Client: My target is an MPN domain-containing protein from Chloroflexota, possibly just one domain of it: MRISGSCLHQIFSHAIEAYPYECFGFLVGMEHQGGVVHRVERGNNVLHGQPARFEMDAVDFVRTVEAAEHTGMAVIGFYHSHPDWPAIPSREDLKRAWSGHYYLIVSVIERHPATVTVWRLADDAPHRFLEVPLEVTETA

My starting binder is this nanobody: QVQLQESGGGLVQPGGSLRLSCAASGDISSFKLNGWYRQSPGKQRELVATILSSGRTFHVYSVKGRFTISRENAKNAWYLQMNSLKPEDTGVYYCHAIDGGYEESWGQGTQVTVSS

The predicted pose of the binder on its target:
């Protein structure tokens, strides 16, 4: 998956602002050629105020899908943060995951972004995440 | 506000099938999103499947290939076909919608119990 430094900075800013709580948001872009993220959108976490927990707001999802389609793009994935925890999908992350989407996880240790990983569900494998390469582009 | 009513829940053996129905009190043709959630005992409510007005569907991985969401505008209803049921699928199933005005609605829930 490819993402601009500007998009990644927006994700980091969101994760820092939400610390010590999990943040959630959307990856908007193009699915072709291993996925390209052109825009990120913050989601509202309906479980706000509960550390290490998030739930997607369905209205935010619908509005983000419509906005993406209006510009010829799609919601290709999601991001969330792990405050004081590794950037590795949890069992709860697996339960919530949708097939065919990218999952970006940012680990935030003591209010500092530490690691970023990207995952997809296996299309034809047992219930597990497969880590995918993340390429950060210099263009904003 | 549209009223939503689930039906089709019940007791079923592992490997069995159920079809949940959600009936809306009004026209659903303008609805943005229709969905199904479930709540297992002692756990938080979780999304199971959703369908957009475009017909595009999304299923959580734990039910993919076993559960199928569909919508019938002419009947003001949407459905969850549940096949190959497992004890882990036991819970209260809620239908859910976002209408054309972005207003959220929920059903009262229907019990699904998968037990030998």
């Amino acid at each position: 998956m490819r993402i601009s430094g500007s998009c990644l900075h927006q994700i980091f800013s969101h994760a820092i602002e939400a610390y010590p709580y999990e943040c959630f948001g959307f990856l908007v872009g193009m699915e072709h050629q291993g996925g390209v993220v052109h825009r990120v959108e913050r989601g509202n976490n309906v479980l706000h105020g509960q550390p290490a927990r998030f739930e997607m707001d369905a209205v935010d999802f619908v509005r983000t899908v419509e906005a993406a389609e209006h510009t010829g793009m799609a919601v290709i994935g999601f991001y969330h943060s792990h405050p004081d925890w590794p950037a590795i999908p949890s069992r709860e992350d697996l339960k919530r995951a949708w097939s065919g989407h990218y999952y970006l996880i940012v680990s935030v240790i003591e209010r500092h972004p530490a690691t970023v990983t990207v995952w997809r569900l296996a299309d034809d494998a047992p219930h597990r995440f497969l880590e995918v390469p993340l390429e950060v582009t210099e263009t904003a | 506000q549209v009223q939503l009513q689930e039906s089709g829940g019940g007791l079923v053996q592992p490997g069995g099938s159920l079809r949940l129905s959600c009936a809306a009190s009004g026209d659903i043709s303008s609805f943005k999103l229709n969905g199904w959630y479930r709540q297992s005992p002692g756990k938080q409510r979780e999304l199971v499947a959703t369908i957009l007005s475009s017909g595009r569907t999304f299923h959580v991985y734990s039910v993919k290939g076993r559960f199928t969401i569909s919508r019938e505008n002419a009947k003001n209803a949407w459905y969850l076909q549940m096949n190959s049921l497992k004890p882990e699928d036991t819970g209260v199933y809620y239908c859910h919608a976002i209408d054309g005005g972005y207003e959220e609605s929920w059903g009262q829930g229907t019990q699904v119990t998968v037990s030998s």

What does the site look like?

Consultant: A target helix presents hydrophobic A58, V59, F61 and V62 beside charged R63 and E66, and the nanobody's CDR loops meet this face. Its framework lies along the target loop containing W98. All structures and outcomes here are predictions, with no experimental measurements behind them. Numbering is sequential along each chain, not an antibody scheme.

Client: The substitutions are all in the binder, and each trial is compared with the running best. Is binding lower or higher after I98N?

Consultant: Much lower, by prediction. The binder's I98, in CDR3, rests against the target's A58 and V59; with asparagine, no reliable bound arrangement emerges. A polar amide probably suits that greasy patch poorly.

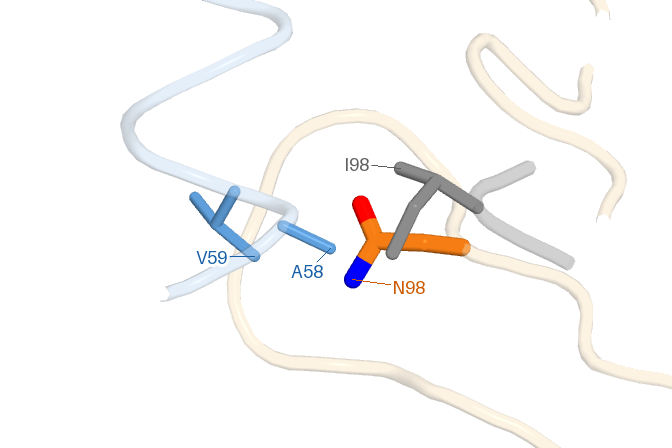
I98N beside target A58 and V59, with the old side chain gray, the new one orange and target residues blue. Only one of the repeated predictions is pictured each time, with dashes for its possible hydrogen bonds; the text follows the consensus of the predictions, so the two can differ.

Client: What happens to binding if we go with L33V?

Consultant: Predicted binding gets far weaker. The CDR1 leucine touches the target's V62, and the valine variant cannot be placed with confidence. Valine is still hydrophobic, so its shorter reach or different branching may be the problem.

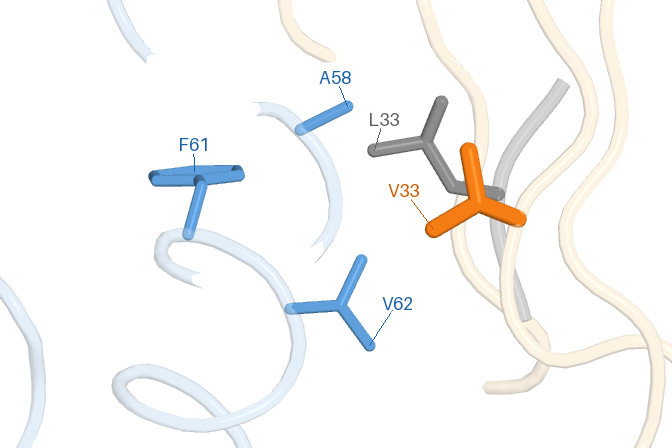
L33V with target A58, F61 and V62.

Client: Frankly, is K32F with Y102F bad news for binding?

Consultant: Yes, modelled binding suffers badly, and the docking becomes uncertain. The binder's K32, in CDR1, forms a salt bridge with the target's E66, while Y102, in CDR3, hydrogen-bonds to it. Phenylalanine side chains can do neither, though this trial cannot apportion the blame.

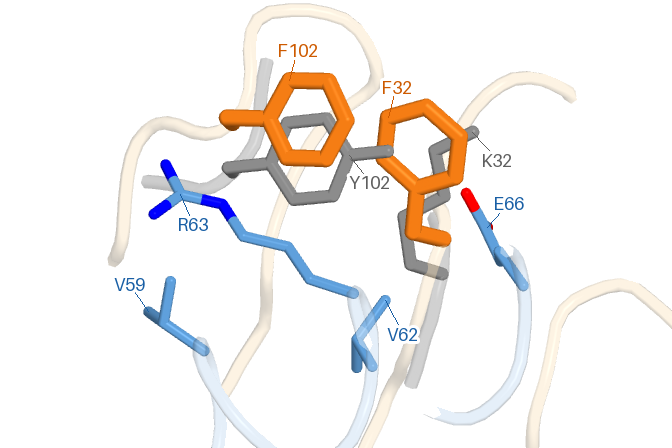
K32F and Y102F with target V59, V62, R63 and E66.

Client: Is binding lower or higher after K32R with S53G?

Consultant: Higher, as predicted binding goes, and this becomes the running best. Arginine keeps the salt bridge to the target's E66 but loses contact with its V62. CDR2 position 53 makes no lasting contact as either residue. Elsewhere, the binder's I98 picks up the target's V62, and its E104 the target's V59. Neither substitution can be credited alone.

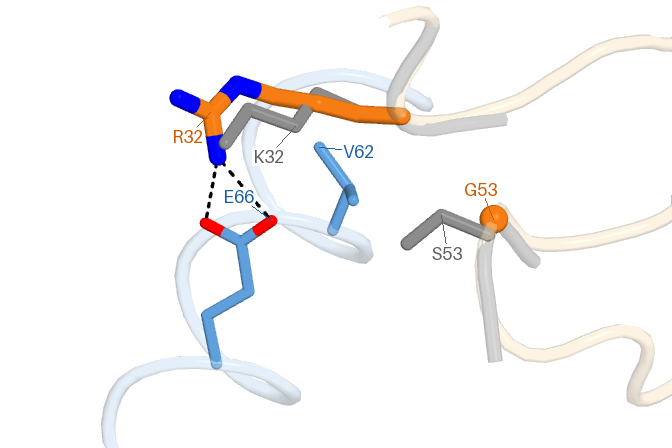
K32R and S53G with target V62 and E66.

Client: What happens if we go with H96G and Y102P?

Consultant: Computed binding falls steeply, leaving no dependable complex. In CDR3, H96 only grazes the target's A58, whereas Y102 lies against the target's V59, V62 and R63 and hydrogen-bonds to E66. Proline removes that ring and hydroxyl, and either substitution could reshape the loop.

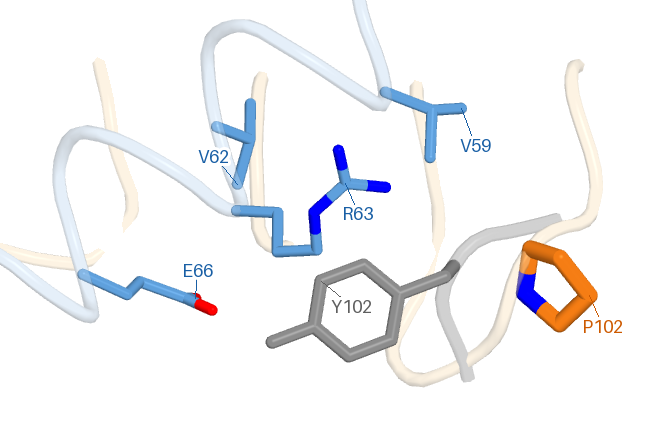
Y102P with target V59, V62, R63 and E66.

Client: Is R32Y bad news for binding?

Consultant: Yes, binding is expected to suffer greatly, and the binder's placement becomes unclear. Tyrosine can hydrogen-bond but lacks arginine's positive charge, which points to the lost salt bridge with the target's E66.

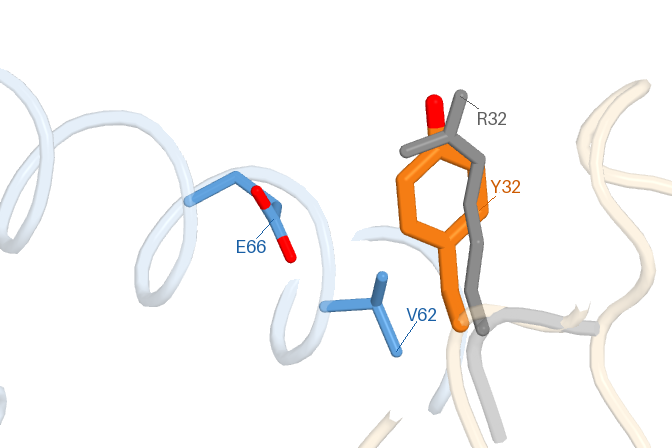
R32Y with target V62 and E66.

Client: Is binding lower or higher after I98L?

Consultant: Lower, in the prediction. Leucine still meets the target's A58, V59 and V62, but neighbouring contacts shift. The target's V62 gains the binder's R32 and loses its Y102, while the binder's E104 leaves the target's V59. Isoleucine's shape may support the surrounding packing better.

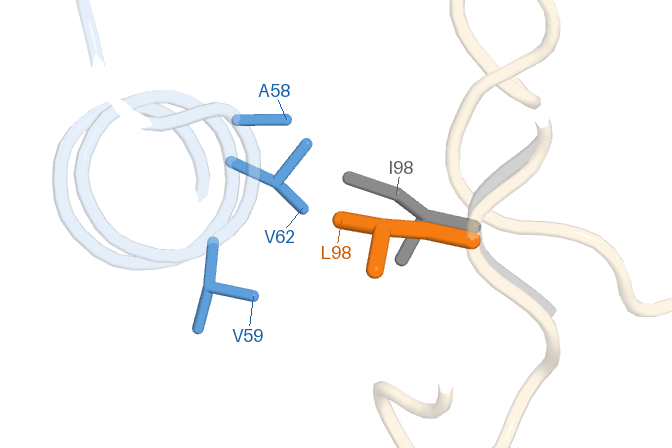
I98L with target A58, V59 and V62.

Client: What happens if we combine R32I with I98L?

Consultant: Predicted binding gets far weaker, with no trustworthy docking. I98L alone does less harm and keeps its own contacts, so the further damage plausibly comes from putting an uncharged side chain opposite the target's E66.

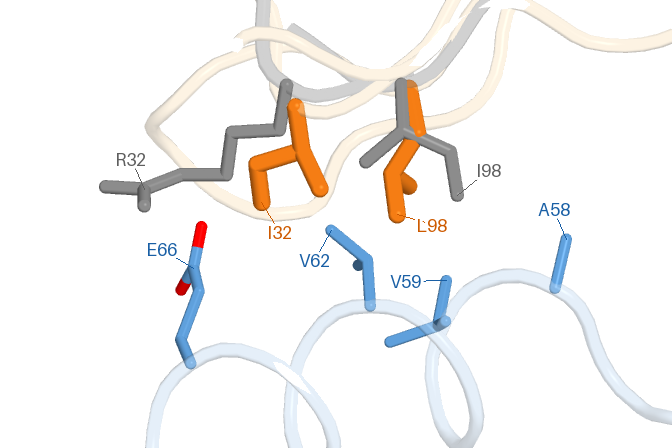
R32I and I98L laid onto the earlier design's pose, with target A58, V59, V62 and E66.

Client: Frankly, is I98F with Y102K bad news?

Consultant: Yes, modelled binding drops sharply and no clear complex emerges. Both original CDR3 residues cover the target's V59 and V62. Phenylalanine may be too bulky there, while lysine replaces an aromatic ring with a positive charge near the target's R63. Either could be responsible.

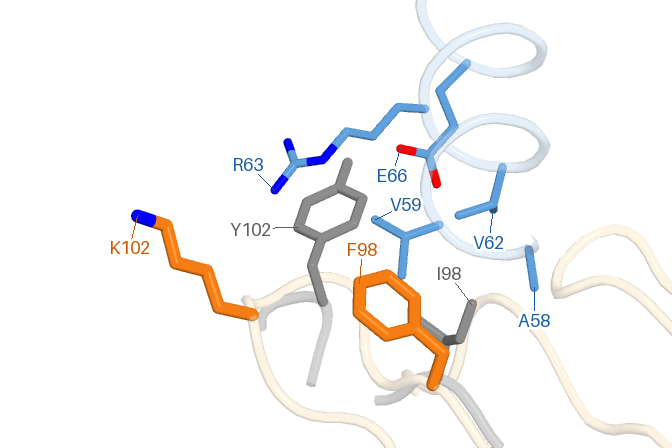
I98F and Y102K laid onto the earlier design's pose, with target A58, V59, V62, R63 and E66.

Client: Is binding lower or higher after R32S?

Consultant: Far lower, by prediction, with the binder's position in doubt. Short, neutral serine cannot replace the salt bridge to the target's E66. Since small serine and large tyrosine both fail here, charge looks more important than size.

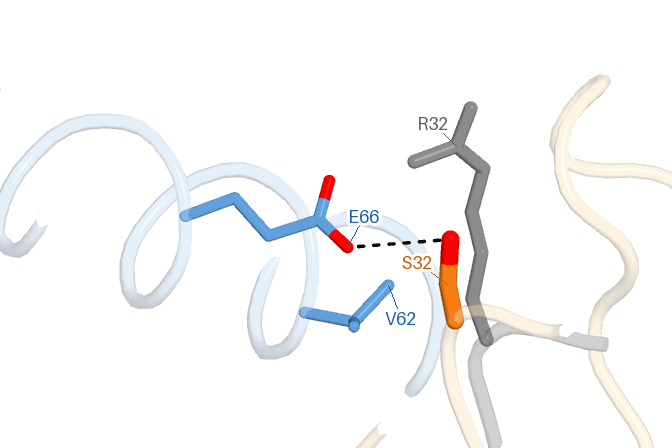
R32S with target V62 and E66.

Client: What happens with D99K and Y102R?

Consultant: Computed binding weakens greatly, and the variant has no convincing placement. The binder's D99 has no stable target contact, but its Y102 meets the target's V59, V62, R63 and E66. Losing that tyrosine may be enough, and a more positive CDR3 could also repel the target's R63.

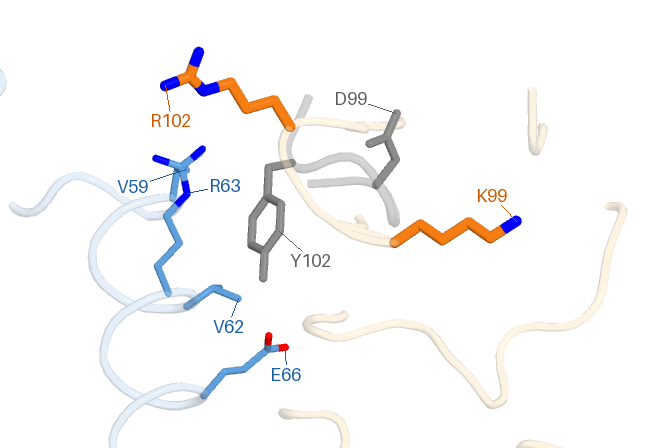
D99K and Y102R with target V59, V62, R63 and E66.

Client: Is R32Y with L52F bad news for binding?

Consultant: Yes, predicted binding suffers heavily, with no reliable arrangement. R32Y removes the salt bridge to the target's E66 and is very damaging alone. We therefore learn little about CDR2's L52, which only brushes the target's F61 and V65.

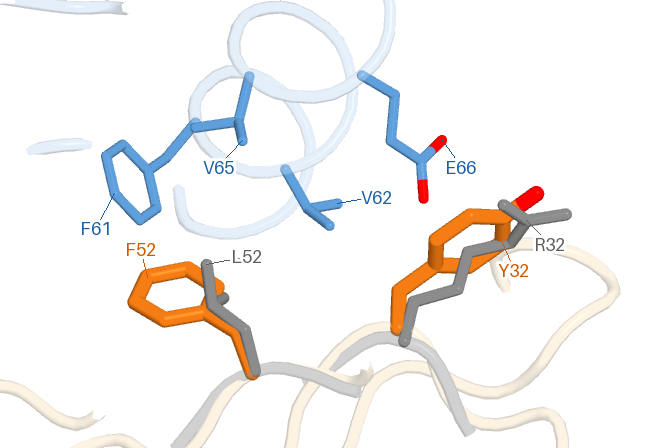
R32Y and L52F laid onto the earlier design's pose, with target F61, V62, V65 and E66.

Client: Is binding lower or higher after T50S with L52E?

Consultant: Much lower, as modelled, and the docking is unresolved. These CDR2 residues make only glancing contacts, T50 with the target's W98 and L52 with the target's F61 and V65. A charge beside those hydrophobic residues may be costly, but the two effects aren't separated.

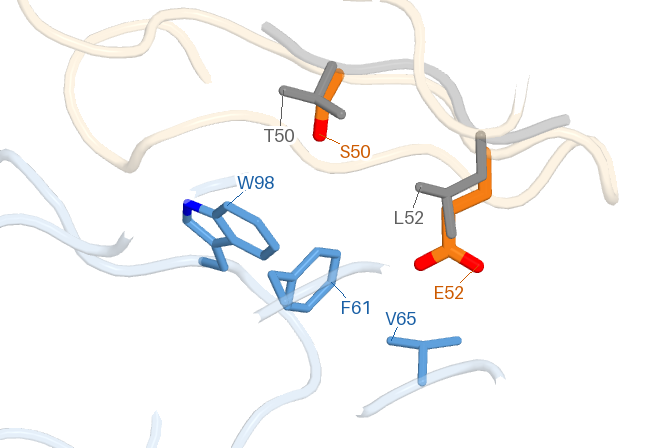
T50S and L52E with target F61, V65 and W98.

Client: What happens if we go with F58N?

Consultant: Predicted binding improves, so F58N joins K32R and S53G in the running best. The CDR2 phenylalanine touches the target's F61, W98 and H101; asparagine keeps only W98. However, the binder's R32, L33 and V60 gain contacts with the target's V62, F61 and R96, respectively. The smaller side chain may let the surrounding surfaces settle together.

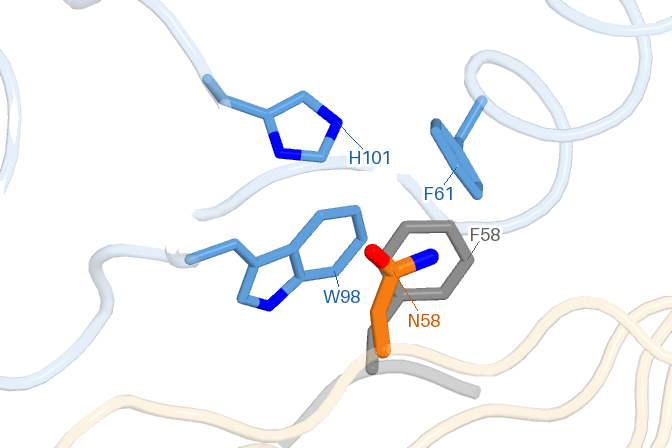
F58N with target F61, W98 and H101.

Client: Frankly, is R32K bad news?

Consultant: No, it's neutral news: expected binding is about the same, and the running best keeps arginine. Lysine preserves both the packing against the target's V62 and the salt bridge to its E66, so either positive residue seems to serve.

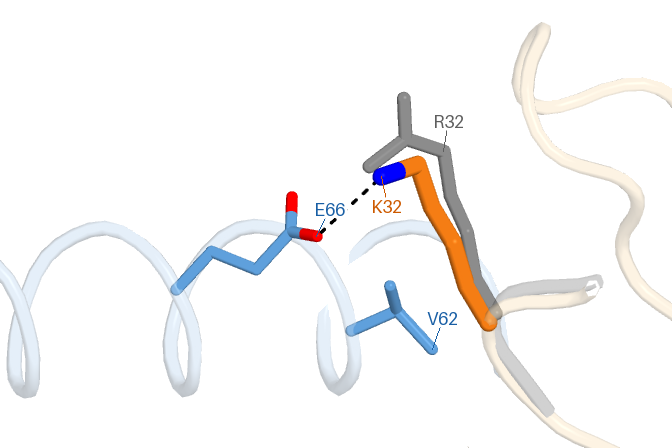
R32K with target V62 and E66.

Client: Is binding lower or higher after L52K with R56H?

Consultant: Far lower, by prediction. Binder position 52 leaves the target's F61 for its V65 and a salt bridge with its E69. Position 56, also in CDR2, has no persistent contact either way. The new bridge may not repay the lost hydrophobic contact, although L52K isn't tested alone.

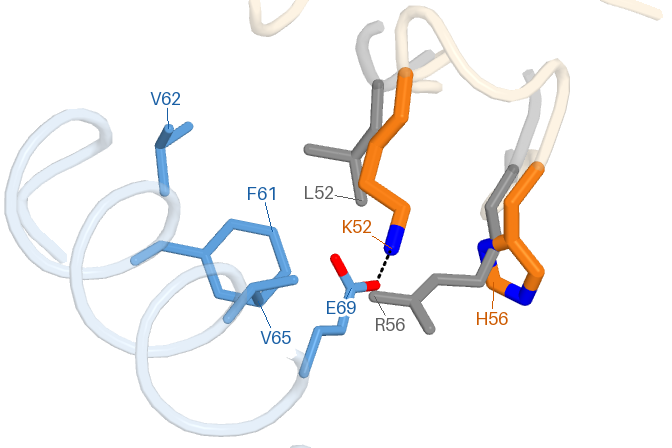
L52K and R56H with target F61, V62, V65 and E69.

Client: What happens with R56K?

Consultant: Nothing really; computed binding is roughly unchanged, and the running best stands. Neither side chain engages the target steadily. The binder's E46 comes near the target's like-charged E92, and the binder's Y61 loses a hydrogen bond to the target's H127 backbone, without evident cost.

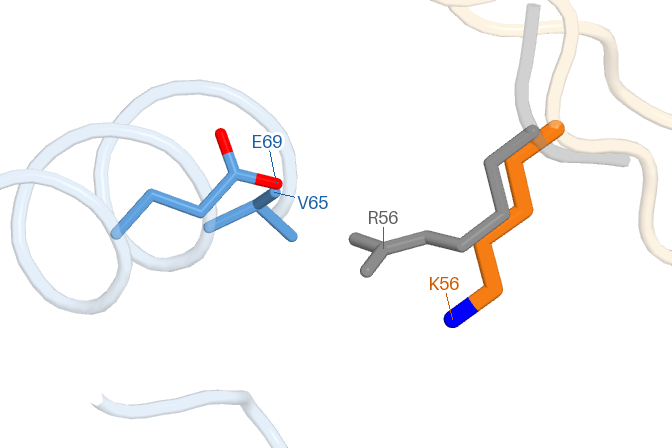
R56K with target V65 and E69.

Client: Is S30G with R32K bad news for binding?

Consultant: No, predicted binding stays about level, and neither is carried forward. CDR1 position 30 has no steady partner before or after, and lysine again holds the target's V62 and E66.

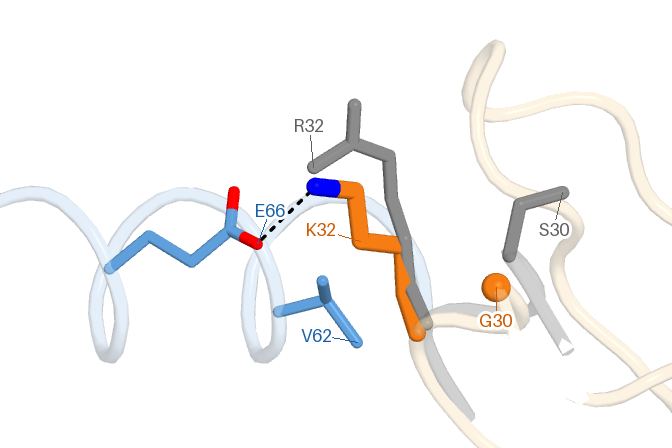
S30G and R32K with target V62 and E66.

Client: Which design is best overall?

Consultant: The one carrying K32R, S53G and F58N. It has a confidently modelled interface and is predicted to bind far better than the start: QVQLQESGGGLVQPGGSLRLSCAASGDISSFRLNGWYRQSPGKQRELVATILGSGRTNHVYSVKGRFTISRENAKNAWYLQMNSLKPEDTGVYYCHAIDGGYEESWGQGTQVTVSS

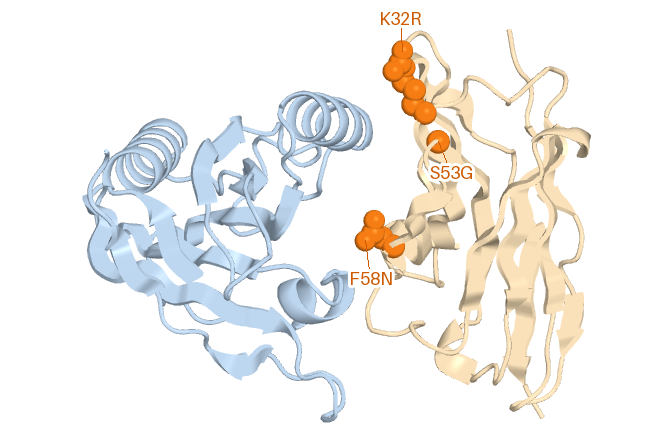
The whole final complex, with the target pale blue, the binder pale orange and the side chains that differ from the start as orange spheres.

Client: So what does this target want from a binder?

Consultant: The predictions favor arginine or lysine at binder position 32, paired with the target's E66. Against the target's hydrophobic helix face, they prefer leucine over valine at binder position 33, and isoleucine over leucine or asparagine at 98. They also favor keeping the binder's Y102 by the target's R63 and E66, and its L52 on the target's F61, though both are changed only in combinations. At binder position 58, asparagine beats phenylalanine. Glycine at 53 may help, but is never isolated.

In the framework, the binder's E46, L47, V60, Y61 and K64 meet the target's K95 to S99 stretch, although no trial varies them. The predictions argue against removing the positive charge at binder position 32 and, more tentatively, against adding charge at 52 or 102. Even swaps between similar hydrophobic residues deserve caution on this helix.